The starting design is a 69-residue, largely helical minibinder directed at a DUF6922 domain-containing protein from Echinicola. Modelling finds no dependable way for it to sit on this target. All structures and binding effects described here are computed, not measured.

Target sequence: MKPIKSNTTYPNLPQRLFWDFDFDKLDWDKSYRTVIERVIERGTKTEWTEMTRYYGKNLIKSTLKNEINYLPKYAIDLVEQNFGLKRTQLKCYKKTQSRHQHWL

Starting design: NSRREARRARRRRLAKMDPALARELRRLVAEAGGDRRALERLRERGRRSMDERDFRDMNQYLDLVLASQ

Structure prediction before any mutation:
């Protein structure tokens, strides 16, 4: 079971981060994986703060470790800098490394 | 040869935009599978939702995709 939320006020995040969704119908609680990924890839510092306010660091870290399948290198760097995680702990990084086995 | 040139032009356009946006566009265009209506829906969604710079980049890319059909 995933934590639902730590606040009653929905996130103040802009439509531009979710341009390919029906923004008015976006379920912030069910879509946490997508929201976290988008903010990390394209969000401003203020938007990172808002994401962290709504979801909490524990959910964000768990999602990065276990559920997000892709982040570009610059975003992985930002995750290490801002959440105290090593890239080897991230699902997205482990998946990339498995395709680069020594024998290849 | 004109198909090869069109493919190169699309790749060059993607290379000039925000990498996250380029990744999303490449995936969504592939999912559209050449369906012009689906591609025009993507354009309209971008027009409503993106800042001016991102929309300009997406719009230029979609023009190249549609012209190569």
């Amino acid at each position: 079971m995933k934590p639902i939320k730590s606040n009653t006020t929905y996130p103040n995040l802009p439509q531009r981060l979710f341009w390919d969704f029906d923004f008015d119908k976006l379920d912030w609680d069910k879509s946490y994986r997508t929201v976290i990924e988008r903010v990390i890839e394209r969000g401003t510092k203020t938007e990172w703060t808002e994401m962290t306010r709504y979801y909490g660091k524990n959910l964000i870290k768990s999602t990065l470790k276990n559920e997000i399948n892709y982040l570009p290198k610059y975003a992985i760097d930002l995750v290490e800098q801002n959440f105290g995680l090593k890239r080897t702990q991230l699902k997205c990084y482990k998946k990339t490394q498995s395709r680069h086995q020594h024998w290849l | 040869n004109s198909r090869r040139e069109a493919r190169r032009a699309r790749r060059r356009r993607l290379a000039k935009m925000d990498p996250a946006l380029a990744r999303e566009l490449r995936r969504l265009v592939a999912e559209a599978g050449g369906d012009r209506r689906a591609l025009e829906r993507l354009r309209e969604r971008g027009r409503r939702s993106m800042d001016e710079r991102d929309f300009r980049d997406m719009n230029q890319y979609l023009d190249l995709v549609l012209a190569s059909q």

Each mutant is made from the baseline, the best design so far, and compared with it. Replacements always refer to the binder.

## Mutant 1

E24Y in helix 2 accompanies D51R in a loop; neither original residue has an assignable contact. Put simply, the pair is predicted to make the binder stick less tightly. Its placement remains uncertain, so contacts offer no explanation.

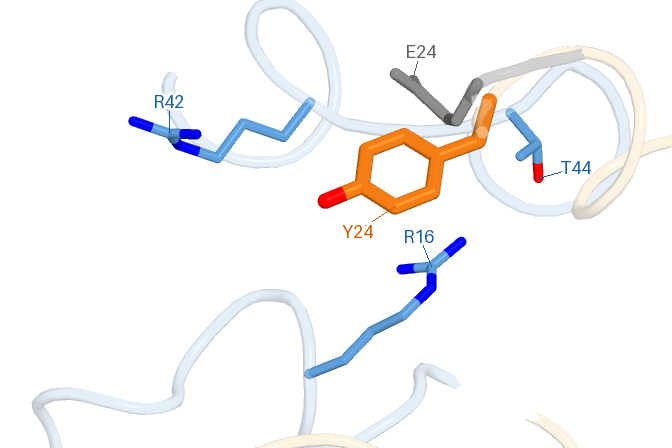
E24Y near target R16, R42 and T44, with the old binder overlaid on the new pose (old side chain gray, new orange, target residues blue). Only one of the repeated predictions is pictured each time, with dashes for its possible hydrogen bonds; a bond that most other predictions lack is treated as absent in the text.

## Mutant 2

D18L and L21H alter a loop and helix 2 in the still unplaced starting design. Judged against the baseline, the predicted hold is looser. Again, no reliable interface emerges to show why.

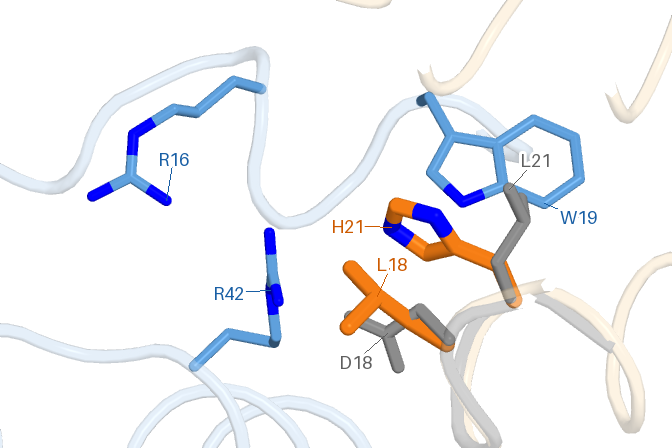
D18L and L21H near target R16, W19 and R42, with the old binder overlaid on the new pose.

## Mutant 3

R45E reverses a charge in helix 3 and D51N removes one in a loop, both without established partners. The modelled grip loosens. The binding mode stays unresolved, as does the cause.

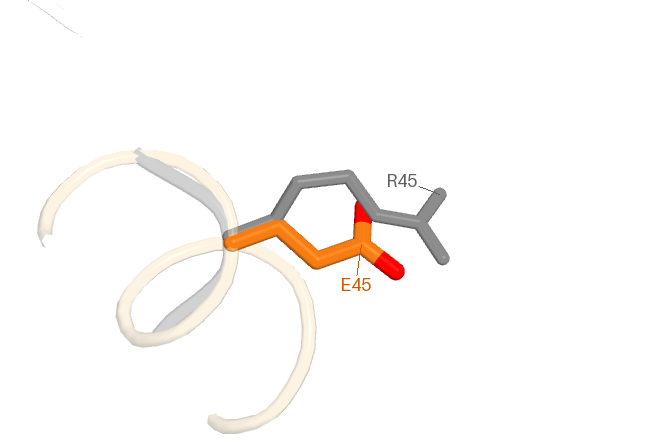
R45E, with the old binder overlaid on the new pose and no target residue near enough to draw.

## Mutant 4

R23K and E24Y change neighbors in helix 2, neither with defined contacts. This mutant is predicted to win on binding by a wide margin and becomes the baseline.

A definite interface appears. Binder K23 forms salt bridges with target E37 and E41 and rests against Y70. Binder Y24 lies against target R38, E41 and R42, hydrogen-bonding to E41. Lysine suits the acidic pair, while tyrosine offers a flat ring to the long charged side chains. E24Y also appeared in mutant 1, so its effect seems to depend on its partner; neither replacement is isolated.

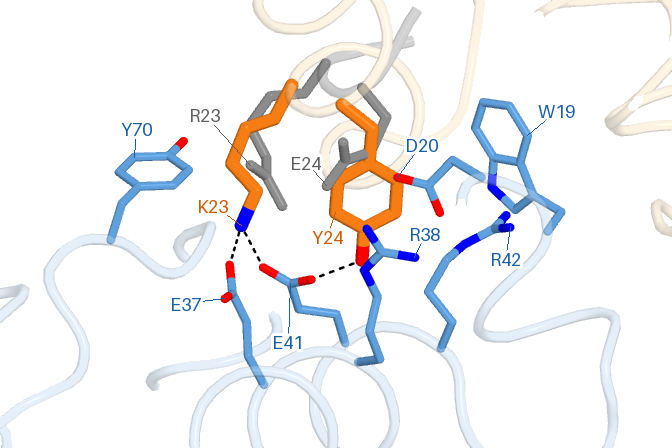
R23K and E24Y among target E37, R38, E41, R42 and Y70.

## Mutant 5

L21F and L25F enlarge two helix 2 leucines that touch target W19. The result is much weaker predicted binding. The binder loses its defined placement, perhaps because two rigid rings crowd the tryptophan.

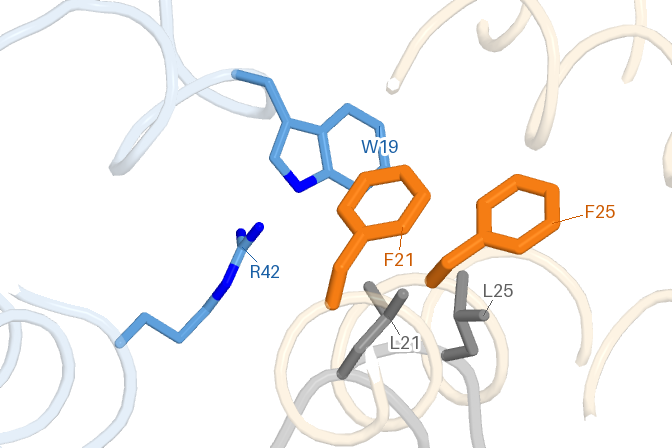
L21F and L25F beside target W19 and R42.

## Mutant 6

K23E replaces the lysine bridging target E37 and E41, and M50L a loop methionine touching target W19. In the model, the binder becomes far less sticky. No reliable pose remains. A glutamate facing two glutamates would probably be repelled, though M50L may contribute.

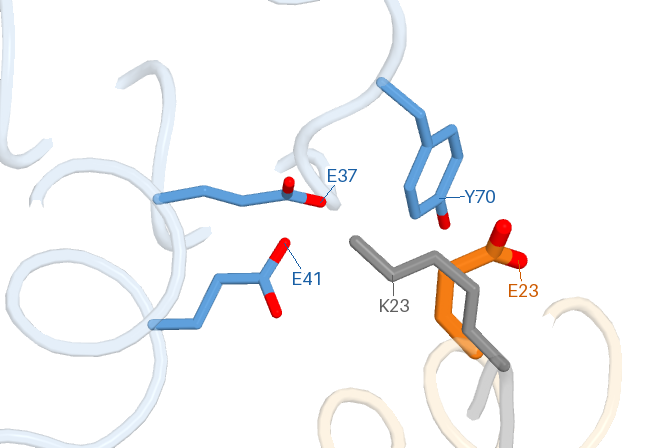
K23E beside target E37, E41 and Y70.

## Mutant 7

P19V replaces a helix 2 proline touching target Y74, and M58L a helix 4 methionine touching target W19. Together they are predicted to make the binder stick more tightly, and both are carried forward.

Binder V19 reaches target P72 as well as Y74, while L58 keeps the W19 contact. The broader nonpolar contact may outweigh the loss of binder D18's hydrogen bond to target Y74, although either replacement could be responsible.

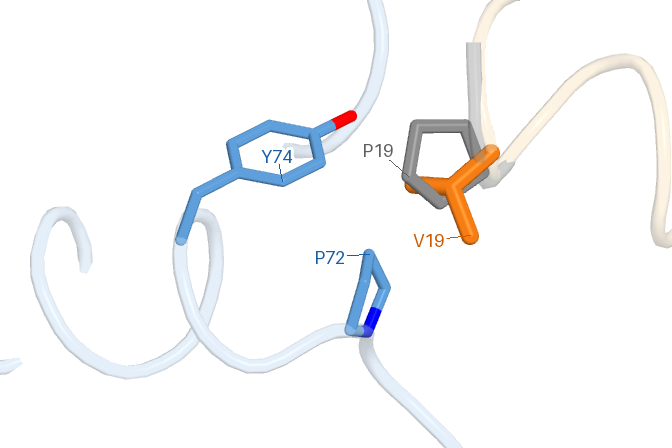
P19V beside target P72 and Y74.

## Mutant 8

V19K changes the valine on target P72 and Y74. R45H changes an arginine that touches target D20 and hydrogen-bonds to the F21 backbone. The predicted hold is much looser, and the placement becomes uncertain. Lysine may suit the ring surfaces poorly, and histidine may be too short to reach the backbone.

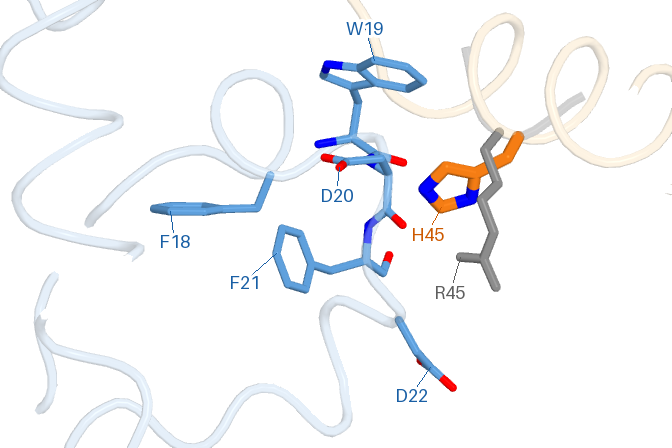
R45H near target W19, D20 and F21, with the mutant overlaid on the earlier pose.

## Mutant 9

K23R restores arginine opposite target E37, E41 and Y70, while L58F changes a leucine on target W19. The computed grip loosens sharply, with no settled pose. Charge is conserved, so shape may matter: either the broader arginine tip or the phenyl ring could fit badly.

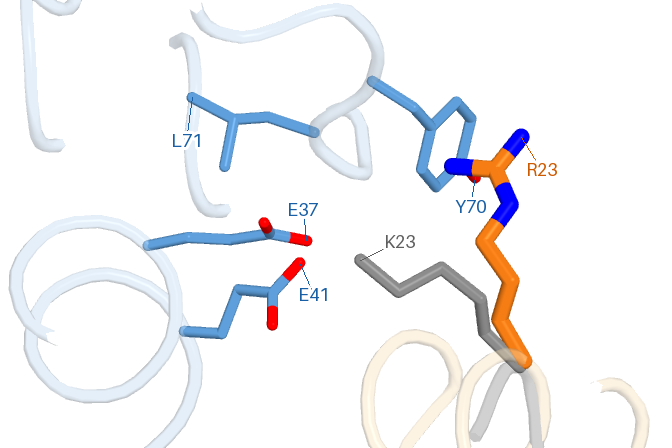
K23R near target E37, E41 and Y70, with the mutant overlaid on the earlier pose.

## Mutant 10

Y24W replaces the tyrosine against target R38, E41 and R42, and L25N a leucine on target W19. This mutant is predicted to lose heavily on binding. The interface is no longer defined. Tryptophan lacks the hydroxyl available to E41, and asparagine offers W19 little nonpolar surface; either could matter.

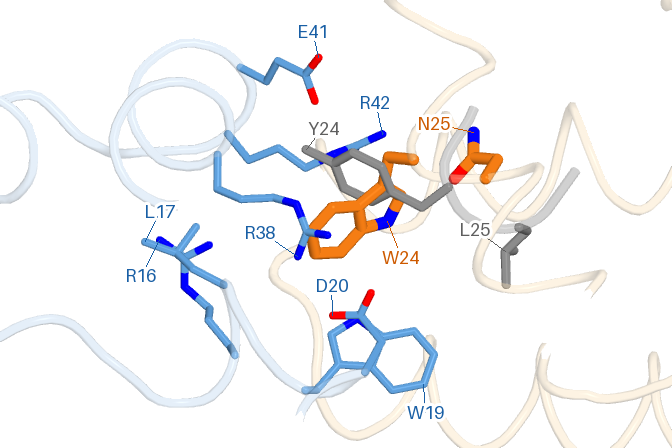
Y24W and L25N near target W19, R38, E41 and R42.

## Mutant 11

L42Y and S49L both lie in helix 3. The leucine touches target W19; the serine touches W19 and Q15 and hydrogen-bonds to Q15. The pair produces tighter predicted binding and joins the baseline.

Binder Y42 now meets target D20, while L49 covers Q15 and W19, giving up the hydrogen bond. New hydrogen bonds link binder D18 to target Y74, Y24 to target R38, and R45 to the target W19 backbone. Binder A20, L21 and R45 lose their packing against target R42, W19 and D20, respectively. Better nonpolar coverage and this slight resettling plausibly explain the gain.

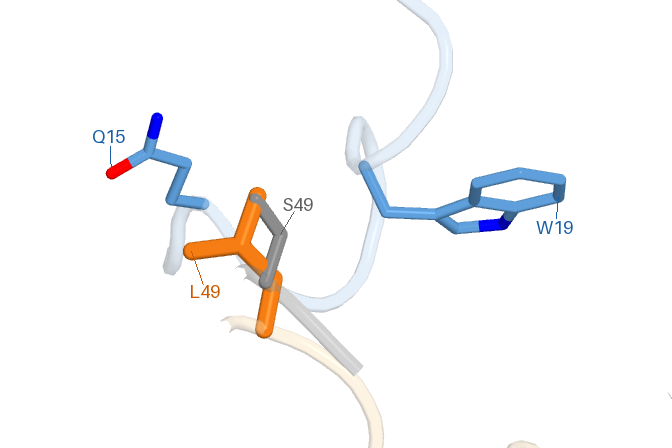
S49L beside target Q15 and W19.

## Mutant 12

Y42I replaces the tyrosine on target D20, and L49I the leucine on target Q15 and W19. The binder is predicted to be far less sticky.

Binder I49 keeps both partners, but I42 has no lasting contact and the pose shifts. Binder D18 and V19 leave target Y74, V19 also leaves P72, and D18 approaches the like-charged target E41. New W19 contacts from binder L21 and Y24 apparently fail to compensate.

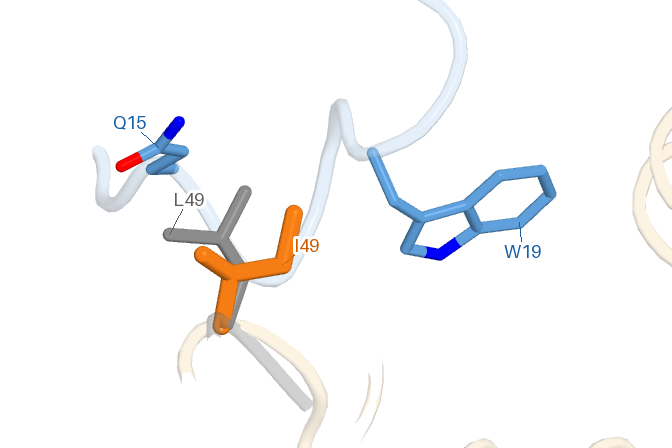
L49I beside target Q15 and W19.

## Mutant 13

D18N neutralizes the aspartate that forms a salt bridge with target R42 and a hydrogen bond with Y74. A20G trims an alanine touching target E41. The binder is expected to stick much less tightly, and its position becomes unclear. Asparagine cannot keep the salt bridge, and glycine may destabilize helix 2.

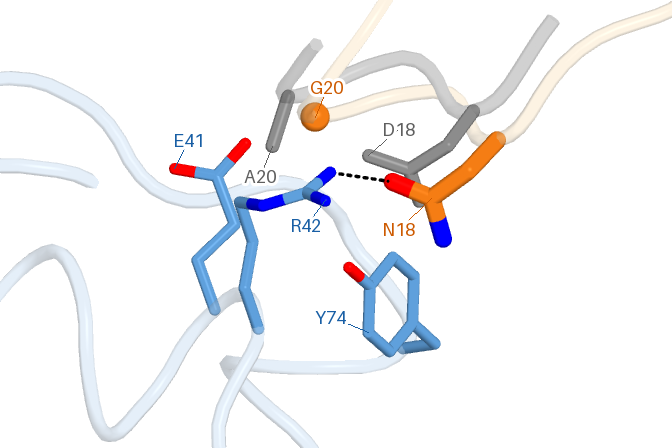
D18N and A20G near target E41, R42 and Y74.

## Mutant 14

R45L replaces the arginine bonded to the target backbone at W19 and F21; M50L again changes the methionine on W19. The modelled hold is far looser, without a trustworthy pose. Leucine's side chain cannot supply those hydrogen bonds, but M50L, shared with mutant 6, may also be costly.

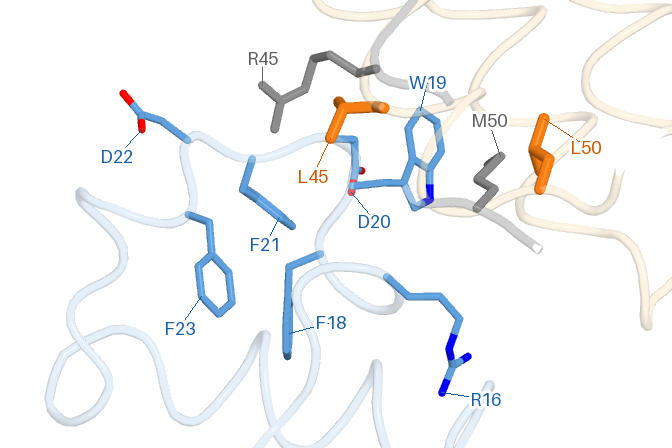
R45L and M50L near target W19, D20 and F21, with the mutant overlaid on the earlier pose.

## Mutant 15

K23Y replaces the lysine paired with target E37 and E41, and L58I the leucine on target W19. The predicted grip loosens greatly. No clear placement survives. Tyrosine forfeits the salt bridges, and isoleucine branches nearer the backbone, possibly disturbing the packing.

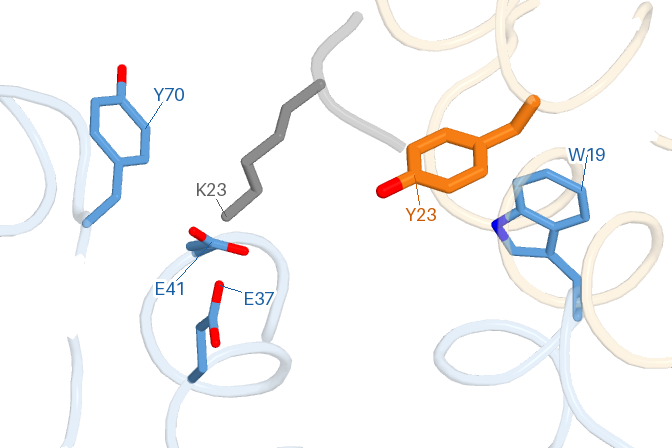
K23Y near target E37, E41 and Y70, with the mutant overlaid on the earlier pose.

## Mutant 16

Y24F changes the tyrosine hydrogen-bonded to target R38 and E41, and L58K the leucine on target W19. The mutant is predicted to lose by a large margin. Its pose is unreliable, perhaps because the hydroxyl is gone or because a charge now enters a nonpolar cluster.

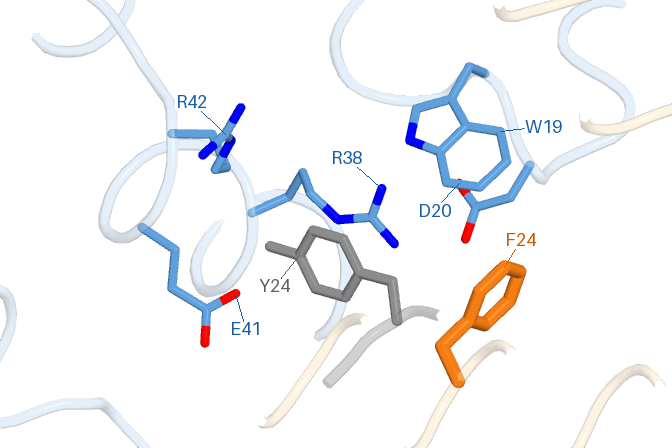
Y24F near target R38, E41 and R42, with the mutant overlaid on the earlier pose.

## Mutant 17

D18F replaces the aspartate engaging target R42 and Y74, and A20L the alanine against target E41. Much weaker binding is predicted, with no well-defined interface. As in mutant 13, position 18 loses its charge; the added bulk may also obstruct close approach.

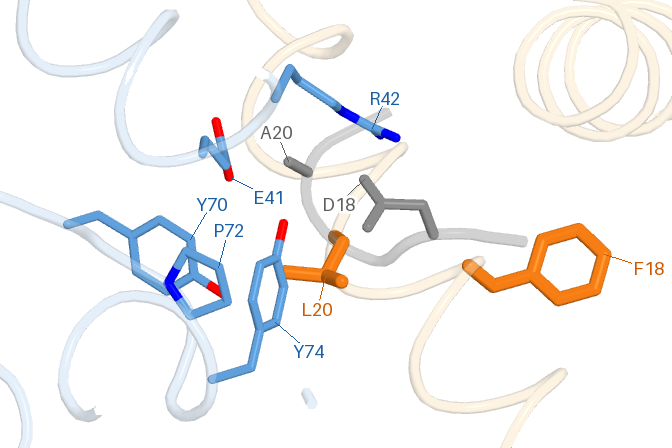
D18F and A20L near target E41, R42 and Y74.

## Mutant 18

Y24F and Y42A replace two tyrosines, the first bonded to target R38 and E41, the second touching target D20. The pair renders the binder far less sticky in the model.

Binder F24 moves onto target W19 and D20, and A42 keeps no consistent contact. As in mutant 12, the pose shifts away from target P72 and Y74, bringing binder D18 near target E41. Both mutants lose Y42, suggesting that it helps hold the orientation.

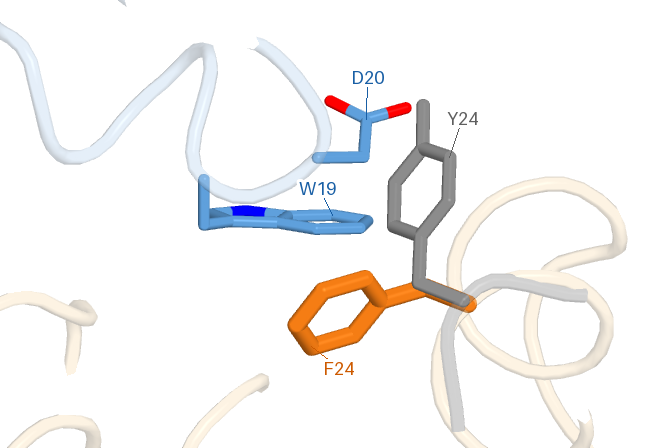
Y24F near target W19 and D20, with the old binder overlaid on the new pose.

## The final design

The best design overall is mutant 11, carrying P19V, R23K, E24Y, L42Y, S49L and M58L. It has a confidently modelled interface and is predicted to bind far better than the start.

Final sequence: NSRREARRARRRRLAKMDVALAKYLRRLVAEAGGDRRALERYRERGRRLMDERDFRDLNQYLDLVLASQ

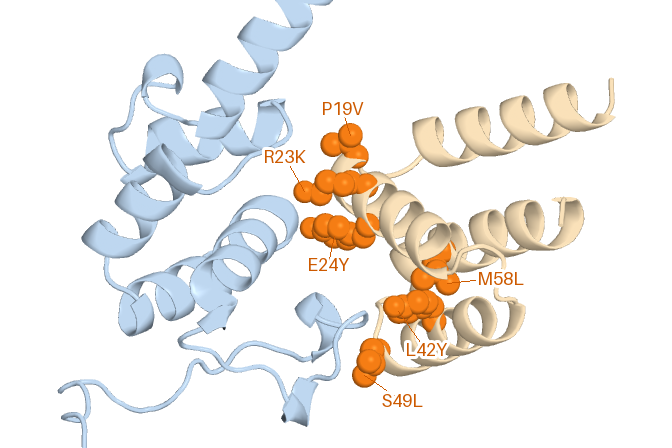
The final complex, with the target pale blue, the binder pale orange and side chains differing from the start as orange spheres.

The predictions favor a nonpolar cluster around target W19, supplied by binder L25, L28, L49, M50 and L58. Beside it, binder R45 bonds to the target backbone, while Y42 touches target D20 and R27 forms a salt bridge with it, despite lying near the like-charged R38.

On the target's charged helix, they favor binder K23 opposite E37 and E41, Y24 bonding to R38 and E41, a small A20 against E41, and acidic D18 and D54 opposite R42. Binder V19 extends the interface to target P72 and Y74.

Because replacements came in pairs, individual preferences remain inferences. The predictions argue against adding phenylalanine or polar side chains to the W19 cluster, neutralizing binder D18, shortening R45, or exchanging K23, Y24 or Y42, even for close chemical relatives at positions 23 and 24.